# Changing a nanobody against a DUF2147 domain-containing protein

Our target was a DUF2147 domain-containing protein from Hyphomicrobiales.

Target sequence: MLATVLIVALSAAGAVAQKPQEVDALGCWQTEMRTVPRQGSFYAGYCFLKGGLIAGGELHGVSGSSIEDRWRRLDRTRVMVGGKICSLRRSGDGAKLQISGCPKYAREWFKADPVKVLPPSP

Starting nanobody, numbered sequentially along the chain: QVQLVESGGGLVQPGGSLRLSCAASGSFVSTYDMGWYRQAPGEQRESVASMRVDGSTYYADSVKGRFTISRDNAKNTVALQMNSLKPEDTAVYYCHAELVVFIFSIEYWGQGTQVTVSS

Here is the predicted structure of the unmutated complex.
Amino acid sequence: MLATVLIVALSAAGAVAQKPQEVDALGCWQTEMRTVPRQGSFYAGYCFLKGGLIAGGELHGVSGSSIEDRWRRLDRTRVMVGGKICSLRRSGDGAKLQISGCPKYAREWFKADPVKVLPPSP
Amino acid sequence: QVQLVESGGGLVQPGGSLRLSCAASGSFVSTYDMGWYRQAPGEQRESVASMRVDGSTYYADSVKGRFTISRDNAKNTVALQMNSLKPEDTAVYYCHAELVVFIFSIEYWGQGTQVTVSS
Repeated sequence: MLATVLIVALSAAGAVAQKPQEVDALGCWQTEMRTVPRQGSFYAGYCFLKGGLIAGGELHGVSGSSIEDRWRRLDRTRVMVGGKICSLRRSGDGAKLQISGCPKYAREWFKADPVKVLPPSP
Repeated sequence: QVQLVESGGGLVQPGGSLRLSCAASGSFVSTYDMGWYRQAPGEQRESVASMRVDGSTYYADSVKGRFTISRDNAKNTVALQMNSLKPEDTAVYYCHAELVVFIFSIEYWGQGTQVTVSS
């Protein structure tokens, strides 16, 4: 007499899928500043501004750059930056922004307070 | 990118008035410290008037009481009202926008508009 093992698959009750929450890109985002002896500082900071401007810069050791570009929202989790599609996801307690899909900005970012009141013009 | 276009320059007699306007495109004037600079032939460019994002203003001593900077966010423009003009105000006037982001400074300049104060 052959014993047949019946495998019963149990499935949980279905859950209603929720739409992803909009990931707000507005404001300023930065990396941790890292200073390496004899190599200089490594840092990046960018602000997504109303009106479709992204502005900021990067330090790469003993050199640095500043840039501005255009951005716009595509949907709840994606933006276009300089013609590239960037996917956005918040992590931690909302203090972090993960950007993916667009090489220049693809990394983890930390929320920065809007820190600089612009200096007086000369 | 952000573009700044000046208008309203021209020839005027001493004691006259002109109103310069700077139209911005590509971003909002409320994002930047906005200013007017001028440069006369053979001189260095000098700051004339500015307005910070918070609305506070600065004027060069040579124009204080005669010039007024203003910002119109609805029209996305910055203006310089110039009254009691003198021959020494003759220069090319430039619109300027500055945004400081963290440790980085980003500046934009217009192409300039000529103001000539002459009899």

Every structure and outcome here came from computational prediction of the binding interface; nothing was measured.

## I106->F and Y108->G

Let's begin in the nanobody's CDR3 loop. The mutant with I106->F and Y108->G was predicted to bind about as well as the starting design, our first incumbent.

I106 had rested against the target's A55, and the larger phenylalanine also reached G56, S66, I67 and E68. But glycine has no side chain, so Y108's contact with the target's E68 vanished, and the binder's F104 also let go of the target's L59. Perhaps gains and losses cancelled. Neither change was kept.

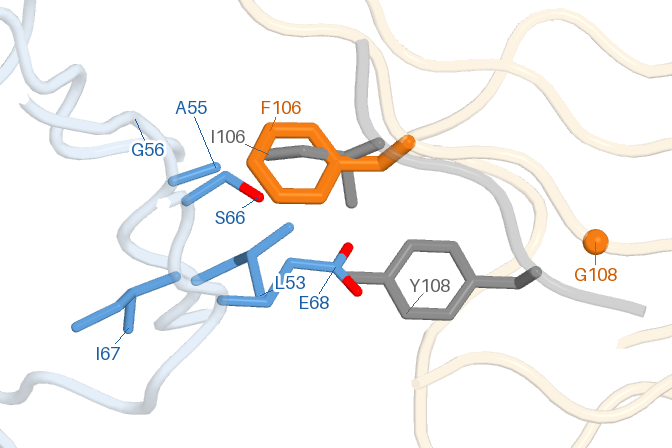
I106->F and Y108->G near the target's A55, G56, S66 and E68, with old side chains in gray, new ones in orange and target residues in blue. Here and below, any dashes link polar atoms that lie close in one sampled model; the description keeps to bonds found in a majority of the models.

## I103->L and Y108->H

Together, I103->L and Y108->H were expected to strengthen the complex.

In CDR3, I103 had leaned on the target's L59. Leucine, which branches farther from the backbone, kept that contact and added the target's Y43. Meanwhile, histidine at 108 replaced packing against the target's E68 with a hydrogen bond, a natural pairing for a carboxylate. Either change could have helped, and both went forward in the new incumbent.

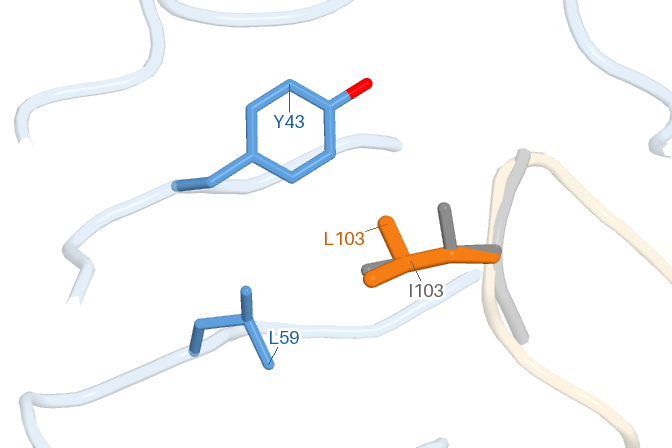
I103->L beside the target's Y43 and L59.

## Y32->N and F104->V

Combining Y32->N with F104->V greatly weakened predicted binding.

In the incumbent, Y32 in CDR1 hydrogen-bonded to the target's E68, while F104 lay across the target's Y43, G56, G57, E58 and L59. Both replacements were much smaller and plausibly fell short of those partners. The mutant could not be placed reliably on the target, however, so we had no new contacts to inspect. The incumbent stayed.

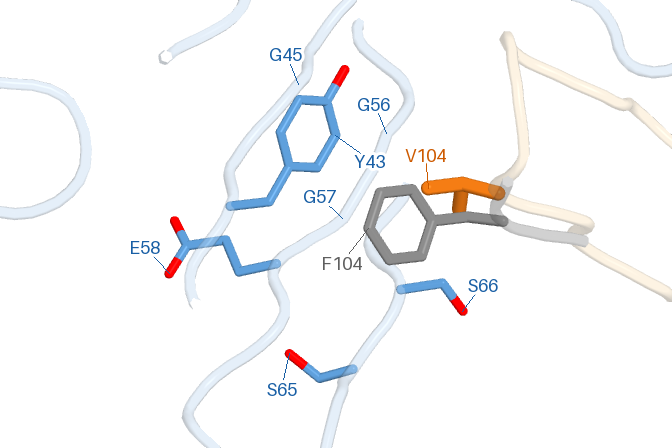
F104->V, with the mutant laid onto the earlier design's pose, near the target's Y43, G56, G57 and E58.

## F102->Y

The F102->Y mutant was a far worse predicted binder than the incumbent.

Consider where that CDR3 ring sat: among the target's C28, Q30, Y43, G45, Y46, C47 and A112. Tyrosine adds only a hydroxyl, yet no trustworthy binding arrangement emerged. A likely explanation is that this snug site had no room, or no hydrogen-bond partner, for the extra group. Phenylalanine remained.

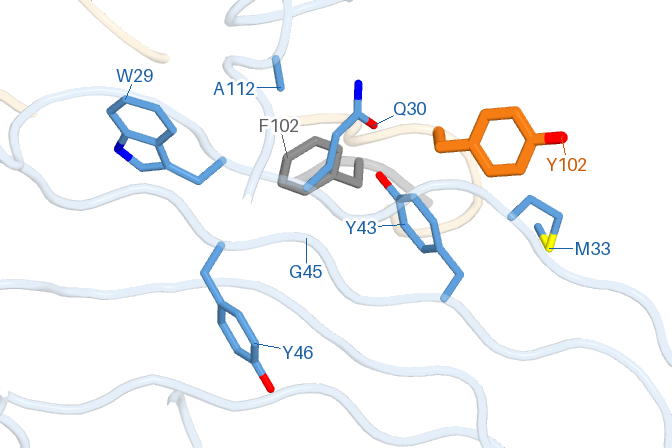
F102->Y near the target's Q30, Y43, G45, Y46 and A112.

## Y32->S and F102->Y

Pairing Y32->S with F102->Y was expected to weaken the complex severely.

Serine was presumably too short to reproduce Y32's hydrogen bond to the target's E68, and the hydroxyl at 102 was back, with the binder's placement again uncertain. Since F102->Y had caused a large loss alone, this told us little about serine. Both changes were dropped.

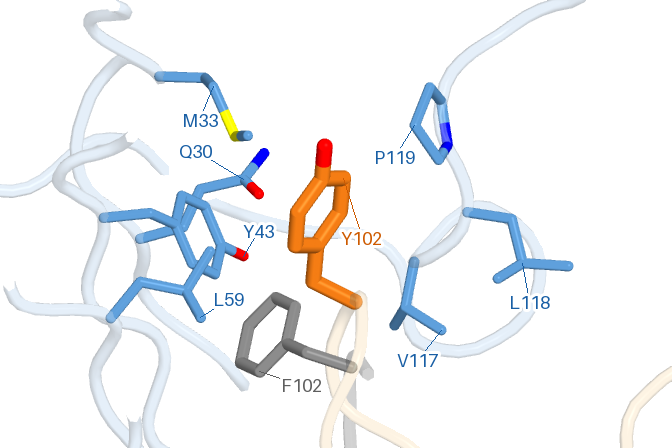
F102->Y near the target's Q30, M33, Y43 and V117.

## F104->T

On its own, F104->T sharply weakened predicted binding.

Glycines leave a strand's backbone exposed, so the target's G56 and G57 offered a flat bed for an aromatic ring. A small, polar threonine probably could not cover it, although the modelled complex was too uncertain to show this. We kept F104.

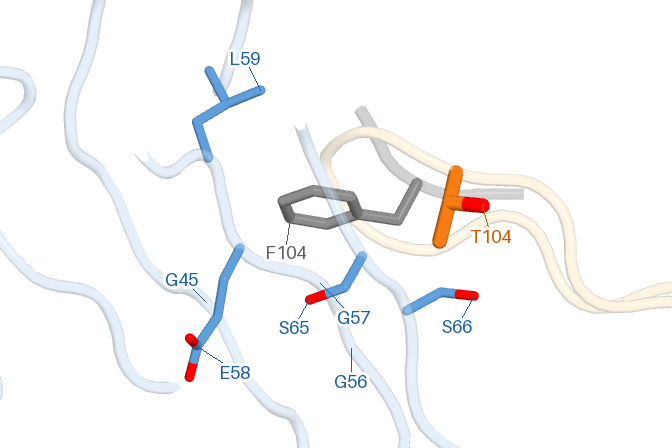
F104->T beside the target's G56, G57, E58 and L59.

## T31->Y

Now to CDR1, where the T31->Y mutant was predicted to bind better than the incumbent.

Threonine had only grazed the target's L49 and L53. Tyrosine packed against both, as well as K50, and hydrogen-bonded to the K50 backbone. This site apparently suited a long ring with a polar tip. Farther away, the binder's V53, L99 and V101 picked up the target's S121, P119 and L118, respectively, near its C-terminus. This mutant became the incumbent.

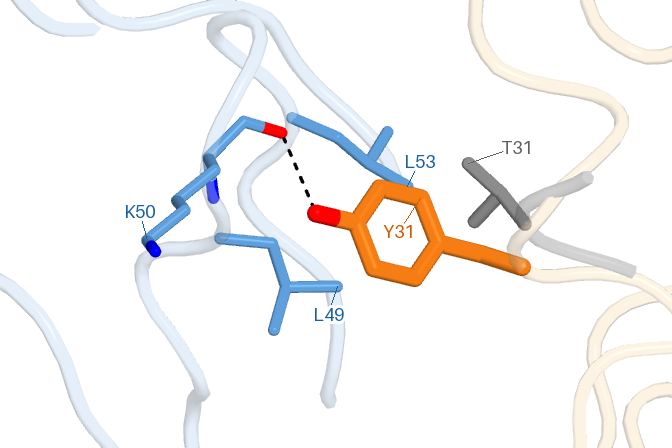
T31->Y against the target's L49, K50 and L53.

## S30->A

Next door, S30->A was expected to leave the complex about as stable as before.

Neither serine nor alanine made lasting contact with the target, so the hydroxyl seemed dispensable. The binder's I106 gained contact with the target's S66, to no clear benefit. The change was not carried forward.

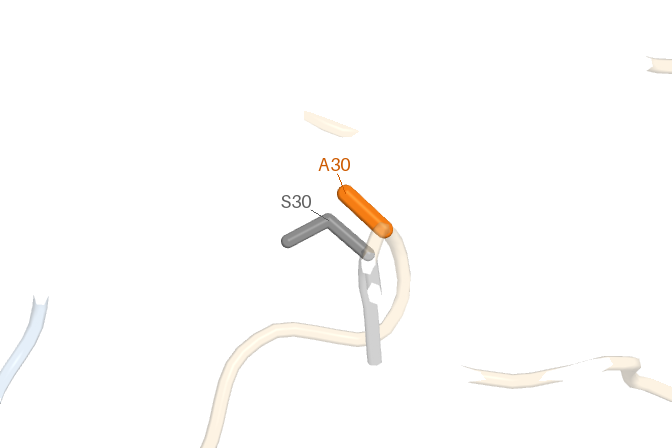
S30->A, with no target residue close enough to be drawn.

## F28->D and Y31->I

Together, F28->D and Y31->I greatly weakened binding in the prediction.

F28, in CDR1, had packed against the target's G52, L53 and R70; aspartate found no stable partner. Isoleucine at 31 merely brushed the target's L49 and L53, and the bond to the K50 backbone was gone. So were the C-terminal contacts that had arrived with Y31. A new backbone hydrogen bond from the binder's G26 to the target's R70, and packing of its H108 on E68, evidently did not compensate. The incumbent stood.

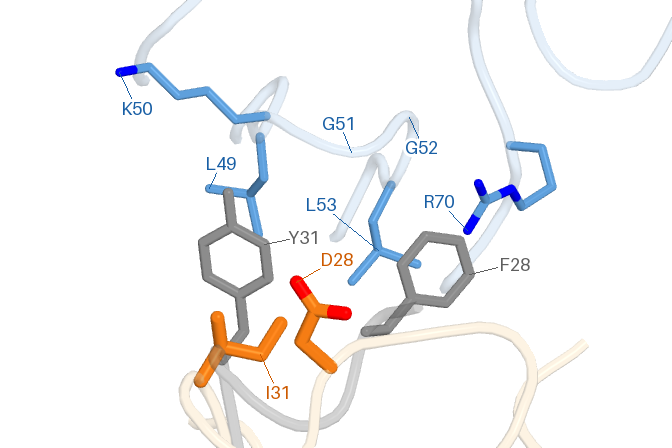
F28->D and Y31->I near the target's L49, K50, G52, L53 and R70.

## F28->S

The F28->S mutant was a better predicted binder than the incumbent.

Serine gave up the ring's contacts with the target's G52, L53 and R70 and made no steady ones itself. The binder's Y32 gained packing against the target's E68, while Y31 lost its packing on K50 but kept the hydrogen bond. These contacts did not readily explain the gain; perhaps CDR1 settled more comfortably.

F28 was clearly dispensable, which suggested that the previous mutant had suffered from losing Y31, from aspartate's charge, or from both. S28 joined the incumbent.

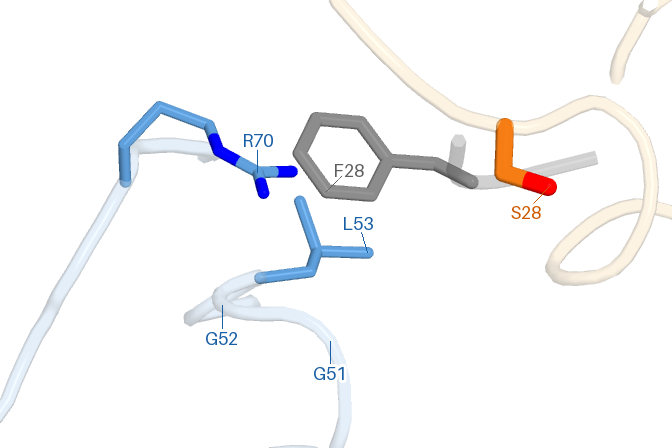
F28->S near the target's G51, G52, L53 and R70.

## F102->K

Back in CDR3, F102->K was expected to weaken the complex greatly.

By now, F102 also packed on the target's V117 and shared a backbone hydrogen bond with it. Lysine lost that whole network and only skimmed the target's Y43, A112 and D113, while the binder's L103 came away from L59. A flexible, charged chain seemed a poor fit for a site that held a nonpolar ring. F102 stayed.

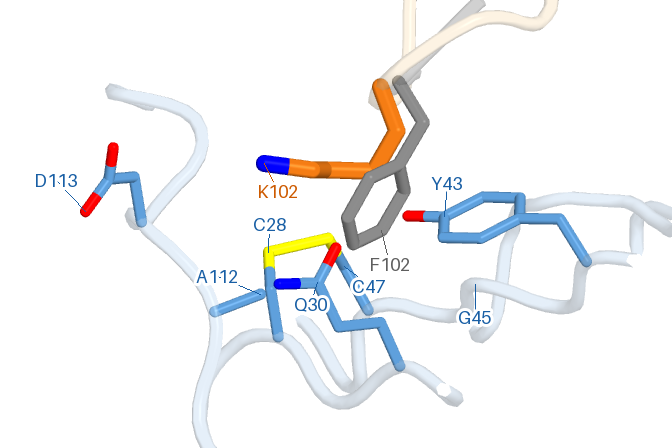
F102->K near the target's C28, Y43, A112 and D113.

## Y31->V and Y32->W

Making both Y31->V and Y32->W substantially weakened predicted binding.

Valine lost the target's L49 and the K50 hydrogen bond, and scarcely reached L53. Tryptophan packed on the target's L53 instead of bonding to and packing against E68. Both tyrosine hydroxyls were gone, so we could not divide the blame. Neither change was kept.

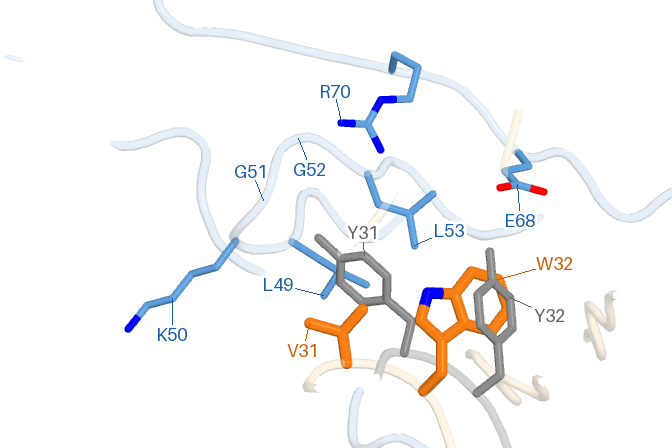
Y31->V and Y32->W near the target's L49, K50, L53 and E68.

## Y32->E

The Y32->E mutant was predicted to bind far worse than the incumbent.

Tyrosine had offered the target's E68 both a hydrogen bond and a ring to lie against. Glutamate held no steady contact and may have been repelled by the like charge. The neighbouring Y31 also lost the target's L53. New contacts from the binder's G26 and L99 did not rescue the mutant, and Y32 remained.

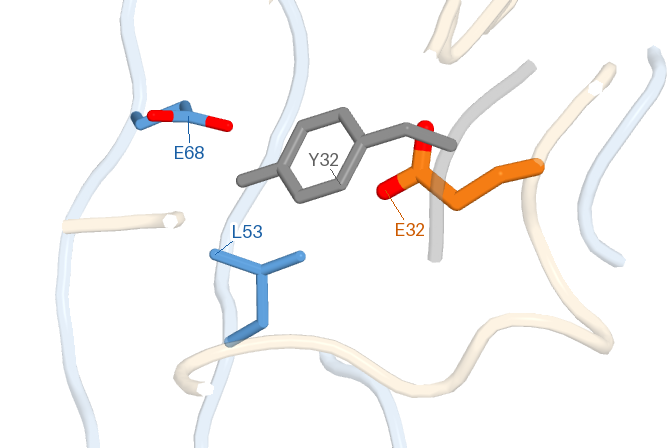
Y32->E near the target's L53 and E68.

## L103->M and F104->S

The combination of L103->M and F104->S was expected to leave a much weaker complex.

Methionine kept the target's Y43 and L59 and spread onto G57 and E58, but serine at 104 made only glancing contact with G56, G57, S65 and S66. The binder's V101 and I106 also lost the target's C47 and A55, respectively, and Y32 stopped packing on E68. Given the threonine result, the missing ring was the likelier cause. Both changes were dropped.

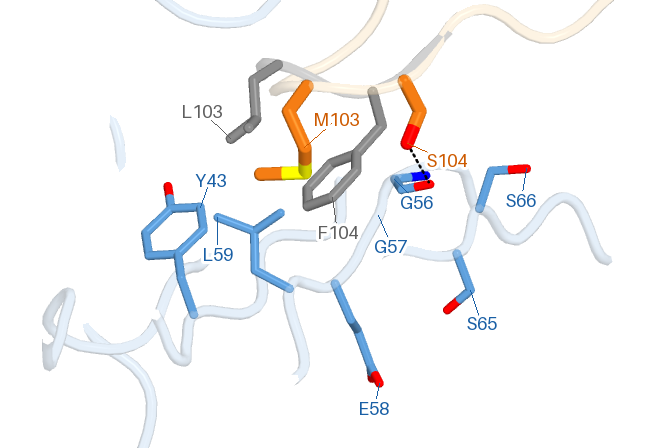
L103->M and F104->S near the target's Y43, G56, G57, E58 and L59.

## V101->M

V101->M weakened predicted binding.

This CDR3 valine had nestled among the target's C47, A55, G56 and L118. Methionine retained C47 and A55 and reached L49, but lost G56 and L118. Both side chains are hydrophobic, so shape probably mattered, with the compact branch fitting better. We kept valine.

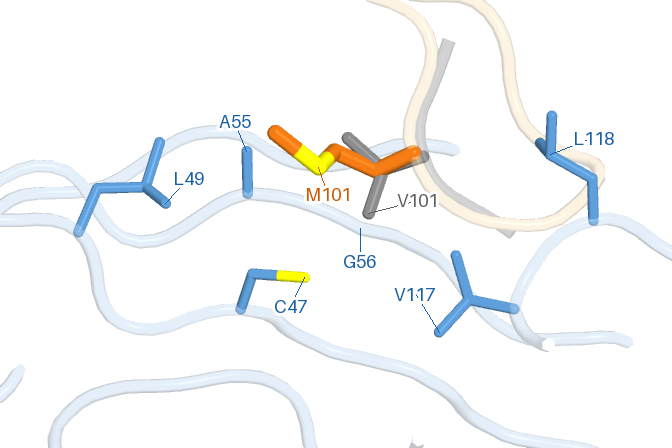
V101->M near the target's C47, L49, A55, G56 and L118.

## Y32->L

The Y32->L mutant was a far worse predicted binder than the incumbent.

Leucine cannot hydrogen-bond through its side chain, and it made no lasting target contact. The binder's Y31 and I106 lost the target's L53 and A55, respectively, although its V2 engaged E68 and its G26 bonded to R70. Even an uncharged replacement fared badly, suggesting that tyrosine's reach and hydroxyl mattered. The incumbent stayed.

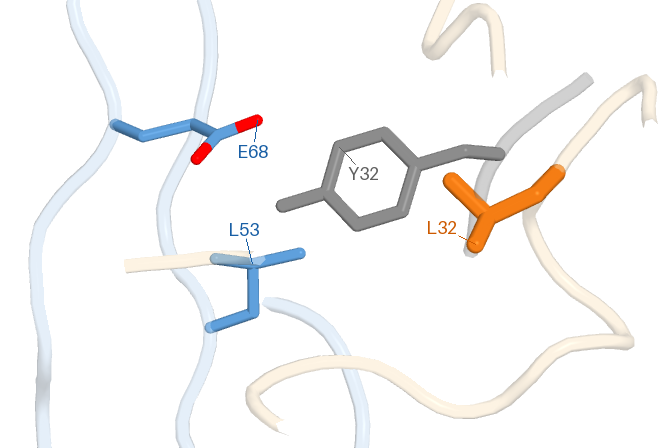
Y32->L near the target's L53 and E68.

## Where we ended up

The best design carried F28->S, T31->Y, I103->L and Y108->H. It was predicted to bind far better than the starting nanobody, with a confidently modelled interface.

Final sequence: QVQLVESGGGLVQPGGSLRLSCAASGSSVSYYDMGWYRQAPGEQRESVASMRVDGSTYYADSVKGRFTISRDNAKNTVALQMNSLKPEDTAVYYCHAELVVFLFSIEHWGQGTQVTVSS

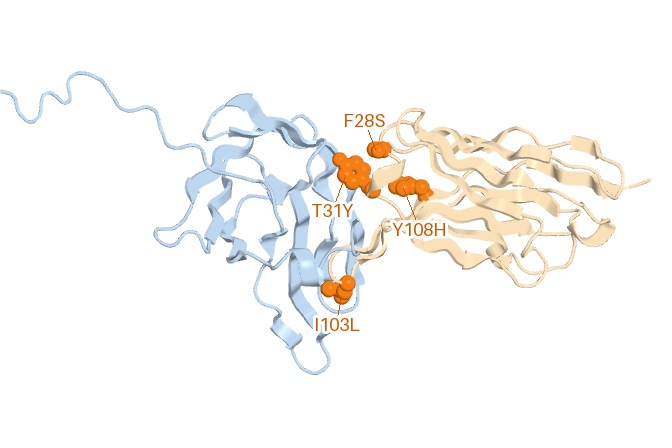
The whole final complex, with the target in pale blue, the binder in pale orange and the changed side chains as orange spheres.

So what did this target want? The predictions favored a hydrophobic CDR3 built around two phenylalanines: F102 in the site lined by the target's C28, Y43 and C47, and F104 over its G56 and G57. Beside them, compact V101 was preferred to methionine. L103, against the target's Y43 and L59, and H108, bonded to its E68, were favored as a pair.

In CDR1, the predictions favored two tyrosines, with Y31 covering the target's L49 and L53 and bonding to the K50 backbone, and Y32 engaging E68. Serine was preferred to phenylalanine at binder position 28, while position 30 tolerated serine or alanine.

They argued against a hydroxyl or positive charge at 102, small side chains at 104, and giving up either tyrosine. And as position 28 showed, a residue could touch the target and still be worth replacing.